The starting design is a nanobody (VHH) set against the head-to-tail stopper from Micrococcales, possibly a single domain of that protein. All structures, and every verdict on whether a change helps or harms binding, are computed rather than measured.

Target sequence: MSDELADFYVHTVTVETHQGTNGYGADVLEAPHILTPPDTGCFVERKRRLVRDKAGEQVVSETTVYTYRDAEPLFTVDSVVTIDGVASRVLTVAVSDSGGLELPDHIAVYLT

Starting nanobody: QVQLVETGGGLVQAGGSLRLSCAASGSLLGYAIMGWFRQAPGKEREFVATIQWSDDSTYYADSVKGRFTISRDNGKNMVYLQMHSLKPEDTAIYYCAALVWRNPKSLLFDAYWGQGTQVTVSS

Backbone model:
Amino acid sequence: MSDELADFYVHTVTVETHQGTNGYGADVLEAPHILTPPDTGCFVERKRRLVRDKAGEQVVSETTVYTYRDAEPLFTVDSVVTIDGVASRVLTVAVSDSGGLELPDHIAVYLT
Amino acid sequence: QVQLVETGGGLVQAGGSLRLSCAASGSLLGYAIMGWFRQAPGKEREFVATIQWSDDSTYYADSVKGRFTISRDNGKNMVYLQMHSLKPEDTAIYYCAALVWRNPKSLLFDAYWGQGTQVTVSS
């Protein structure tokens, strides 16, 4: 039984998970993790959206990554996501509403 | 309710060309992506090409880059796959597919698939 939404996860991204900042304000990033078909792909949508960051401020997101819910721990705020050689930062992550009984779980990762 | 109907399949000699069409019924509101997938006998269904509804950006499987072009007609709910330089390994059932927002506020998607159209490339 295929996950019909997973058939659309045809893009590859690289994520360097943000773990915090050190005492000098520098980002602490984990080693790159690759999400790539067929096992762990994602869907990249290039669409401007207004989203709220963790401080509650409205900011513009330029790109959204949709992927498996189990990938959520990789995408902390300020994680670096590279798509086609272009790095962006995670603004916020939304989890899909479970109102549909047969829909697969996924997340939306909003990038700068 | 979305329905997808493929046309344009057939028998073609290696090196030839075909153009597949996919007609989508229903409202265009909520479409995120449309595309083409294919399934050869004895193989898993594989991605061929997609086009994003928001900005018409396209993405291709490596095996078809430079030979296939996906496009759409905004006024007619149509998506096309122009295939050139066809090879016997392109033989497959080609499926039109769409990912459509059911409720963008809740991030819910519905996936729709056509019935497929056979493409056969003879050597």

Numbering is sequential along each chain and follows no antibody scheme. The binder surrounds target F8 with I33, F37, A97 and L99, while its framework R45 forms a salt bridge with target D7. In CDR2, Q52 and S54 hydrogen-bond to the backbone of the target strand containing V44 and R46. CDR3 reaches across target L5, Y66 and the stretch from A94 to S96. Each mutant is made from, and compared with, the best design so far, called the incumbent.

## Mutant 1: S54D and L107N

Binder S54 hydrogen-bonds to the backbone of target R46 and rests on K47, while binder L107 covers target A94, V95, S96 and A108. With both swapped, predicted affinity is lower. D54 only grazes the target, and N107 keeps its packing only against target A108. Either the missing hydrogen bond or the smaller nonpolar contact could be responsible.

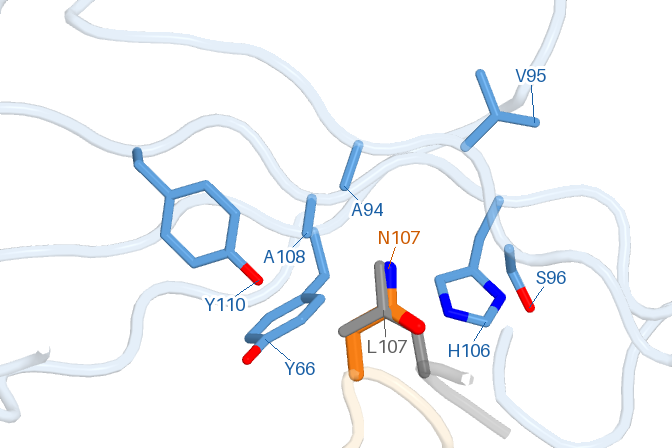
L107N beside target A94, V95, S96 and A108, with the old side chain gray, the new one orange and target residues blue. Only one of the repeated predictions is pictured each time, with dashes for its possible hydrogen bonds; some don't hold up in repeat predictions, and the text doesn't count them.

## Mutant 2: D55Y, Y59E and L107Y

Binder D55 skims target R46, Y59 lies against target V10 and H11, and L107 covers the target's A94 to S96 stretch. The modelled interface deteriorates. Y55 reaches target R46 and K47, but E59 lets go of target V10, Y107 leaves target V95, and binder S54 loses its hydrogen bond. These losses probably outweigh the added packing.

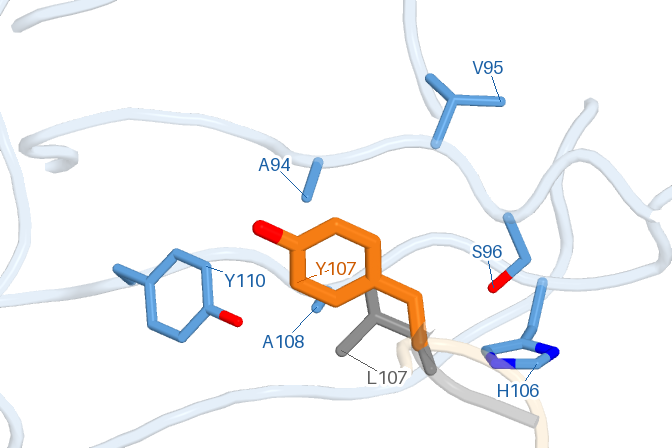
L107Y with target A94, V95, S96 and A108.

## Mutant 3: F109Y

This swap adds a hydroxyl to a binder ring that sits against target L5 and Y66. Predicted affinity is higher, and the mutant becomes the incumbent. Y109 packs against target E4 and L5 and hydrogen-bonds to the L5 backbone, while binder W101 gains a hydrogen bond to target E45. The new bonds plausibly make up for contacts lost elsewhere, including the backbone bond from binder L107 to target H106.

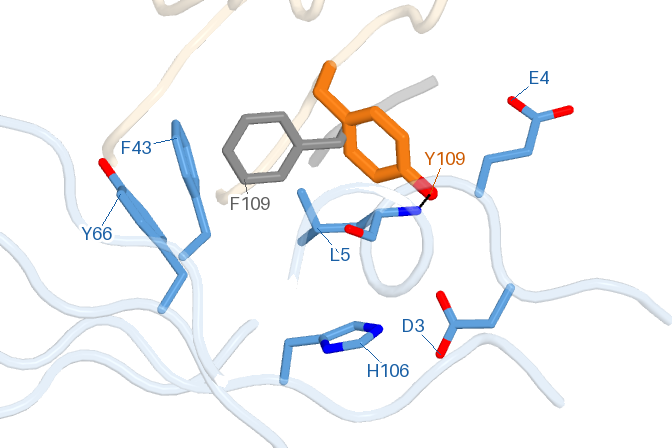
F109Y among target E4, L5, F43 and Y66.

## Mutant 4: I33V, S106N and Y109L

Binder I33 touches target F8 and F43, S106 is marginally in contact with target S96, and Y109 holds target E4 and L5. Together the swaps lower predicted affinity. V33 keeps its partners, N106 has no lasting contact, and L109 retains only its packing on target L5. A likely cost is the loss of hydrogen bonds from binder Y109 and W101.

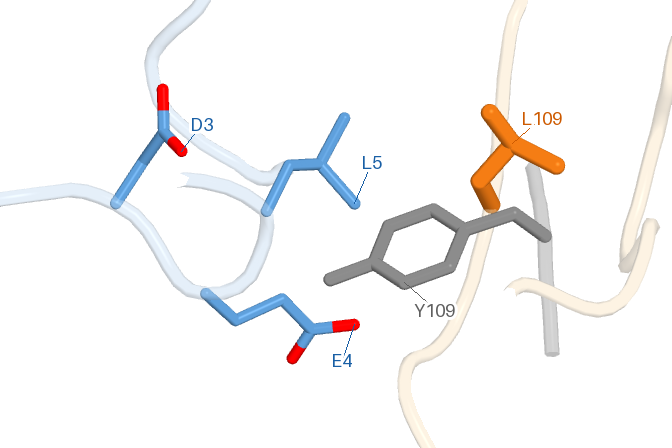
Y109L near target D3, E4 and L5.

## Mutant 5: W101Y, S106N and Y109L

Binder W101 hydrogen-bonds to target E45 and leans on Y66; S106 again starts near target S96, and Y109 on target E4 and L5. The modelled interface improves, and all three swaps are carried forward.

The binder shifts its pose. Y101 hydrogen-bonds to target E45, K47 and R49, and N106 brushes target A94. L109 nestles among target L5, F43 and Y66, with a backbone bond to H106. Binder L108 now occupies the patch that L107 covered. Since the other two swaps also appeared in mutant 4, W101Y may be what enables this arrangement, although it is not tested alone.

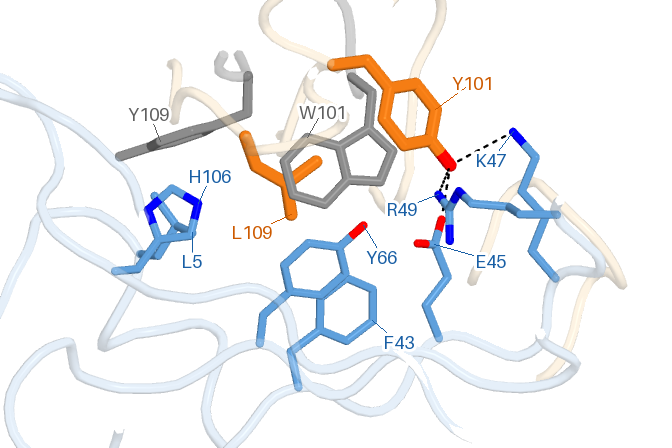
W101Y and Y109L with target L5, F43, E45, K47, R49 and Y66.

## Mutant 6: Y101R and L108D

Binder Y101 engages target E45, K47 and R49, and binder L108 spans target A94 to S96 and H106 to A108. Predicted affinity falls. R101 forms a salt bridge with target E45 but brings positive charge close to K47 and R49, while D108 withdraws from the leucine's patch. Charge repulsion and lost hydrophobic packing are both plausible causes.

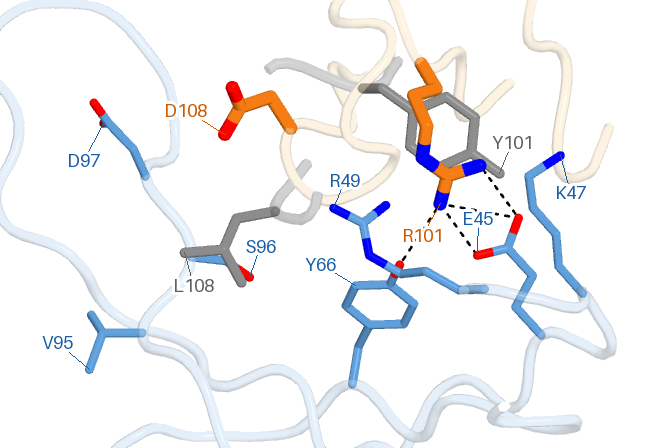
Y101R and L108D with target E45, K47, R49, S96 and D97.

## Mutant 7: N106I, D110V and A111V

Binder N106 lies at the fringe of target A94, D110 at the fringe of target L5 and P104, and A111 against target E4. The modelled interface deteriorates sharply. I106 and V110 find no stable partners, V111 extends to target L5 and F8, and binder L108 and L109 lose contacts with target H106. The larger residue at 111 may disturb the loop's seating, but the effects cannot be separated.

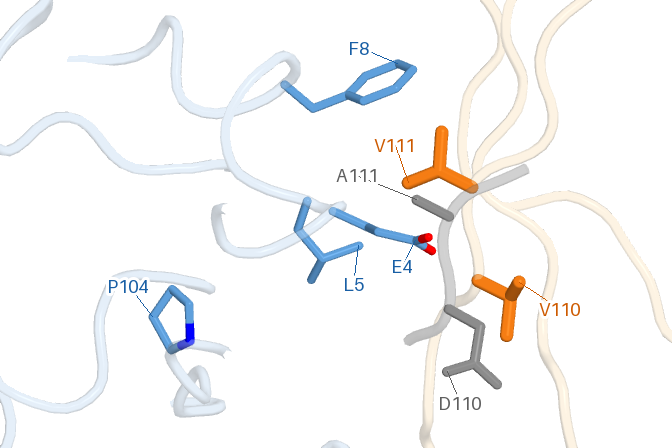
A111V and D110V near target E4, L5, F8 and P104.

## Mutant 8: L99V

Binder L99 lies among target L5, F8 and F43. Shortening it to valine leaves predicted affinity much lower. V99 no longer reaches target F43, and binder T50 and Q52 lose their packing on target F8 and F43 respectively. This hydrophobic cluster appears to need the reach of leucine.

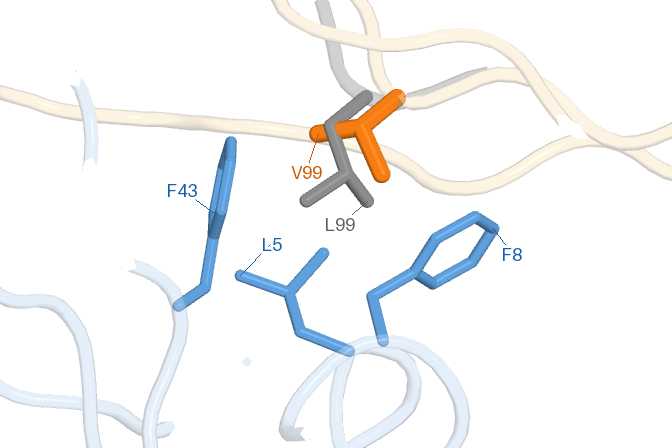
L99V with target L5, F8 and F43.

## Mutant 9: Y101E and L109N

These swaps replace the binder tyrosine bonded to target E45, K47 and R49, and the leucine seated on target L5, F43 and Y66. Predicted affinity drops steeply, and the binder cannot be placed reliably, so its contacts are unknown. On chemical grounds, glutamate may be repelled by target E45, and asparagine is a poor match for a nonpolar site.

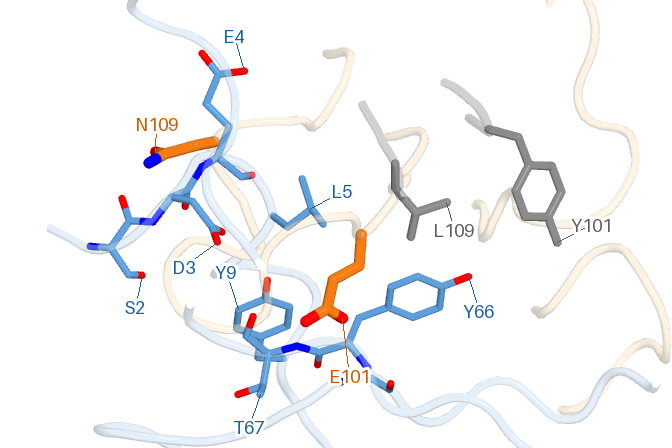
Y101E and L109N laid onto the incumbent's pose, near target E4, L5, F43 and Y66.

## Mutant 10: N106I

Binder N106 makes only glancing contact with target A94. With isoleucine there, the modelled interface deteriorates. I106 gains a backbone hydrogen bond to target S96, but binder Y101 loses its bond to target K47 and its packing on E45, suggesting an indirect cost through loop shape. The decline is milder than in mutant 7, so the other swaps there probably added harm.

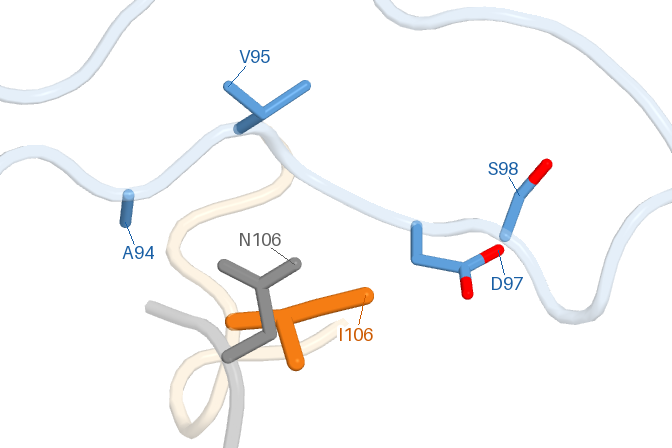
N106I beside target A94, V95, D97 and S98.

## Mutant 11: G35R, T50Y and L108N

Binder G35 is just within reach of target F8, T50 rests on that ring, and L108 covers the patch around target V95. Predicted affinity is far lower, and no dependable pose emerges. The bulky replacements may crowd target F8 while asparagine gives up nonpolar contact, though no single swap can be blamed.

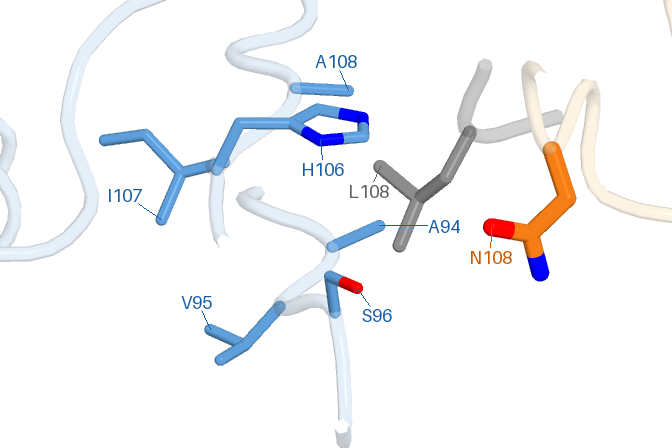
L108N laid onto the incumbent's pose, with target A94 to S96 and H106 to A108.

## Mutant 12: D55E

Binder D55 scarcely meets target R46, and glutamate carries the same charge on a longer side chain. The result is lower predicted affinity. E55 packs against target R46 without forming a salt bridge, and the contacts do not explain the decline.

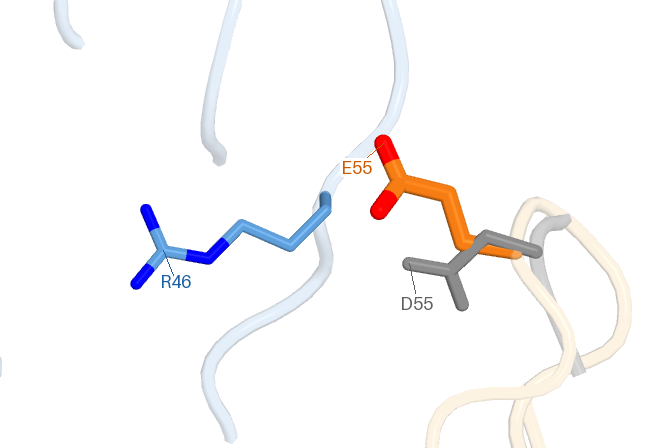
D55E next to target R46.

## Mutant 13: L99S

A small polar residue replaces the binder leucine that contacts target L5, F8 and F43. The modelled interface deteriorates badly, leaving no trustworthy pose. Read alongside L99V, this suggests that the position needs both length and hydrophobicity.

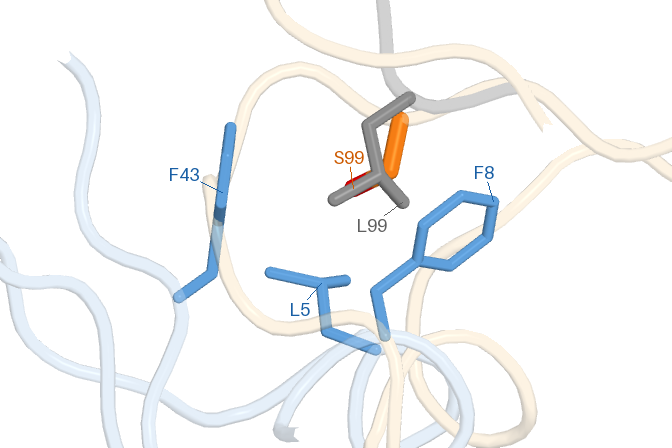
L99S laid onto the incumbent's pose, among target L5, F8 and F43.

## Mutant 14: Y101I and D110Y

Binder Y101 bonds to target E45, K47 and R49, whereas binder D110 only skirts target L5 and P104. This pair of swaps makes predicted affinity much lower. The new tyrosine finds target L103, but I101 hardly engages the charged cluster. Isoleucine's side chain cannot hydrogen-bond, which is a likely cause, although D110Y may contribute.

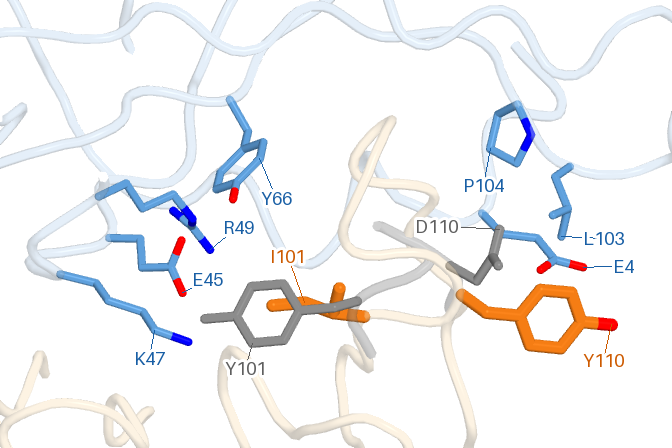
Y101I and D110Y with target E45, K47, R49, L103 and P104.

## Mutant 15: I33V and L107F

Binder I33 contacts target F8 and F43, and L107, in the shifted pose, rests on target R49. The modelled interface improves, making this the new incumbent. V33 keeps the same partners. F107 lies against target R49 and Y110 and makes a backbone hydrogen bond to target Y66, while binder Y59 gains a bond to the backbone of target V10. A flat ring plausibly suits arginine and tyrosine neighbours, but the credit belongs to the pair of swaps.

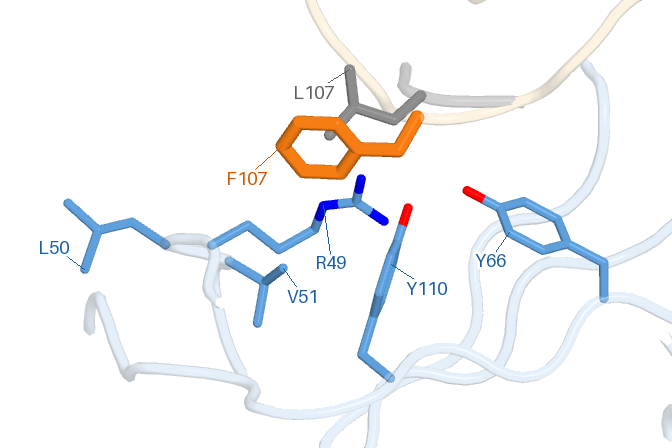
L107F with target R49, Y66 and Y110.

## Mutant 16: L109H and A111G

Binder L109 fills the space between target L5, F43 and Y66, and A111 touches target E4. Predicted affinity is far lower after the swaps. The pose moves, H109 loses target F43 and the backbone bond to H106, and G111 keeps little contact. A more polar side chain in the hydrophobic site and a more flexible backbone may both unsettle CDR3.

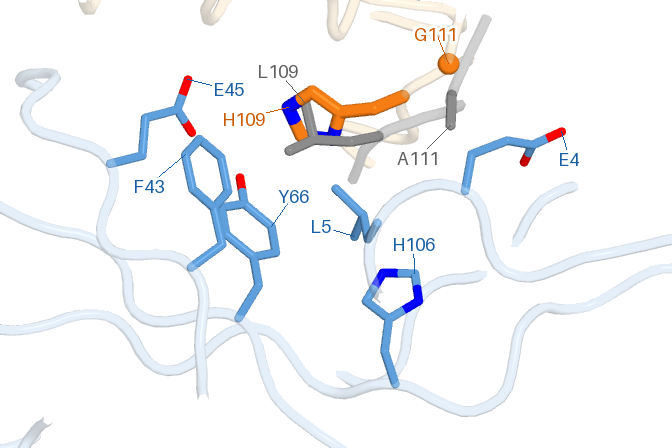
L109H and A111G near target E4, L5, F43, Y66 and H106.

## Mutant 17: V33N and L108I

Binder V33 sits on target F8 and F43, and L108 on target A94, V95, S96 and H106. The modelled interface deteriorates. N33 still touches both rings, but I108 largely lifts off its patch, and binder F107 loses its contacts with target R49 and Y66. Isoleucine's branching near the backbone may fit poorly, and burying an amide at 33 may also be costly.

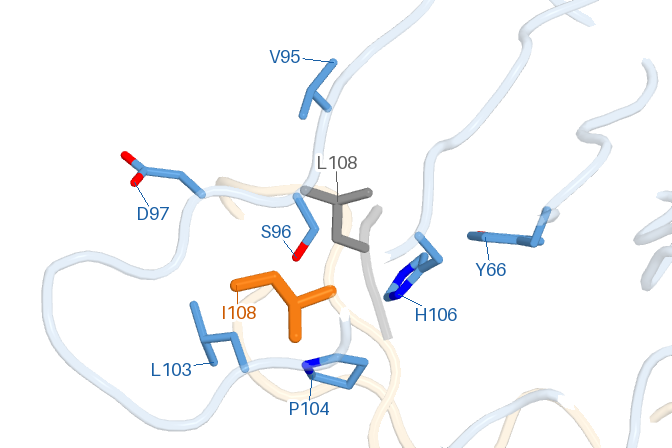
L108I with target V95, S96, P104 and H106.

## Mutant 18: D55E

The swap from mutant 12 recurs on the present incumbent, where binder D55 still only brushes target R46. Predicted affinity is again lower. E55 packs against that arginine as before, and the contacts offer no clear reason for the loss.

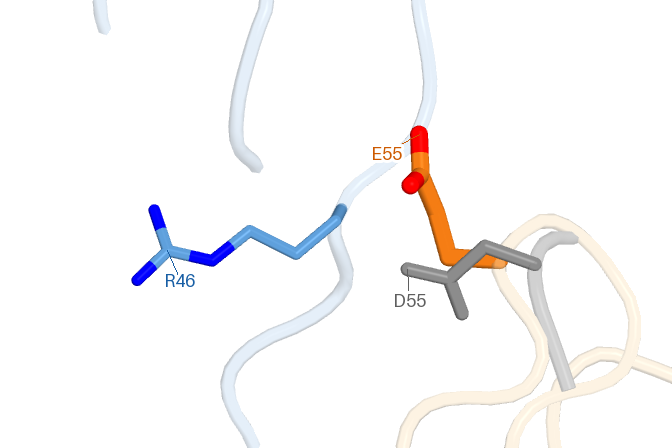
D55E alongside target R46.

## The resulting design

The best design overall is mutant 15, which carries I33V, W101Y, S106N, L107F and F109L relative to the start. Its predicted affinity is far higher than that of the starting nanobody, and its interface is modelled with confidence.

Final sequence: QVQLVETGGGLVQAGGSLRLSCAASGSLLGYAVMGWFRQAPGKEREFVATIQWSDDSTYYADSVKGRFTISRDNGKNMVYLQMHSLKPEDTAIYYCAALVYRNPKNFLLDAYWGQGTQVTVSS

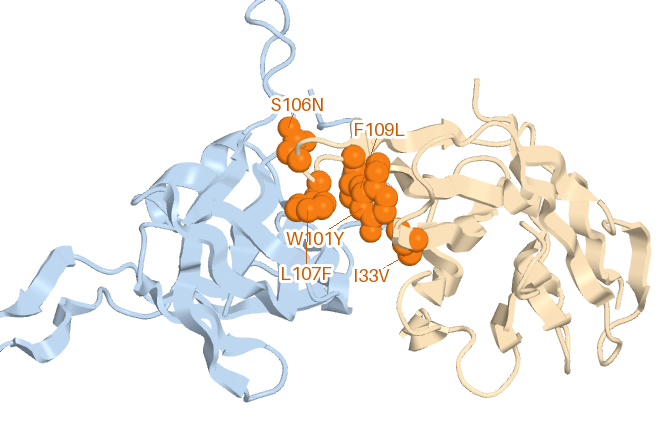
The whole final complex, with the target pale blue, the binder pale orange and side chains that differ from the start shown as orange spheres.

## What this target wants

The predictions favor a hydrophobic core around target L5, F8 and F43, supplied by binder V33, F37, T50, A97, L99 and L109. Leucine at 99 has the clearest support, since valine and serine each lower predicted affinity greatly on their own. Position 109 depends on context: tyrosine is favored in the starting pose, while leucine fits the shifted pose with Y101.

At the charged cluster of target E45, K47 and R49, the models favor tyrosine at binder 101, probably because its neutral hydroxyl can bond to either charge. They also favor leucine at 108 on the target's A94 to S96 patch and, together with V33, phenylalanine at 107 against target R49 and Y110. Around these, binder Q52, S54 and Y59 hydrogen-bond to the target backbone, and binder R45 pairs with target D7.

The predictions argue against charged or aliphatic residues at binder 101, strongly polar ones at 108 and 109, and added bulk beside target F8, although this evidence comes from combined swaps. Even lightly engaged binder positions deserve care, as D55E and N106I each lower predicted affinity despite adding a contact.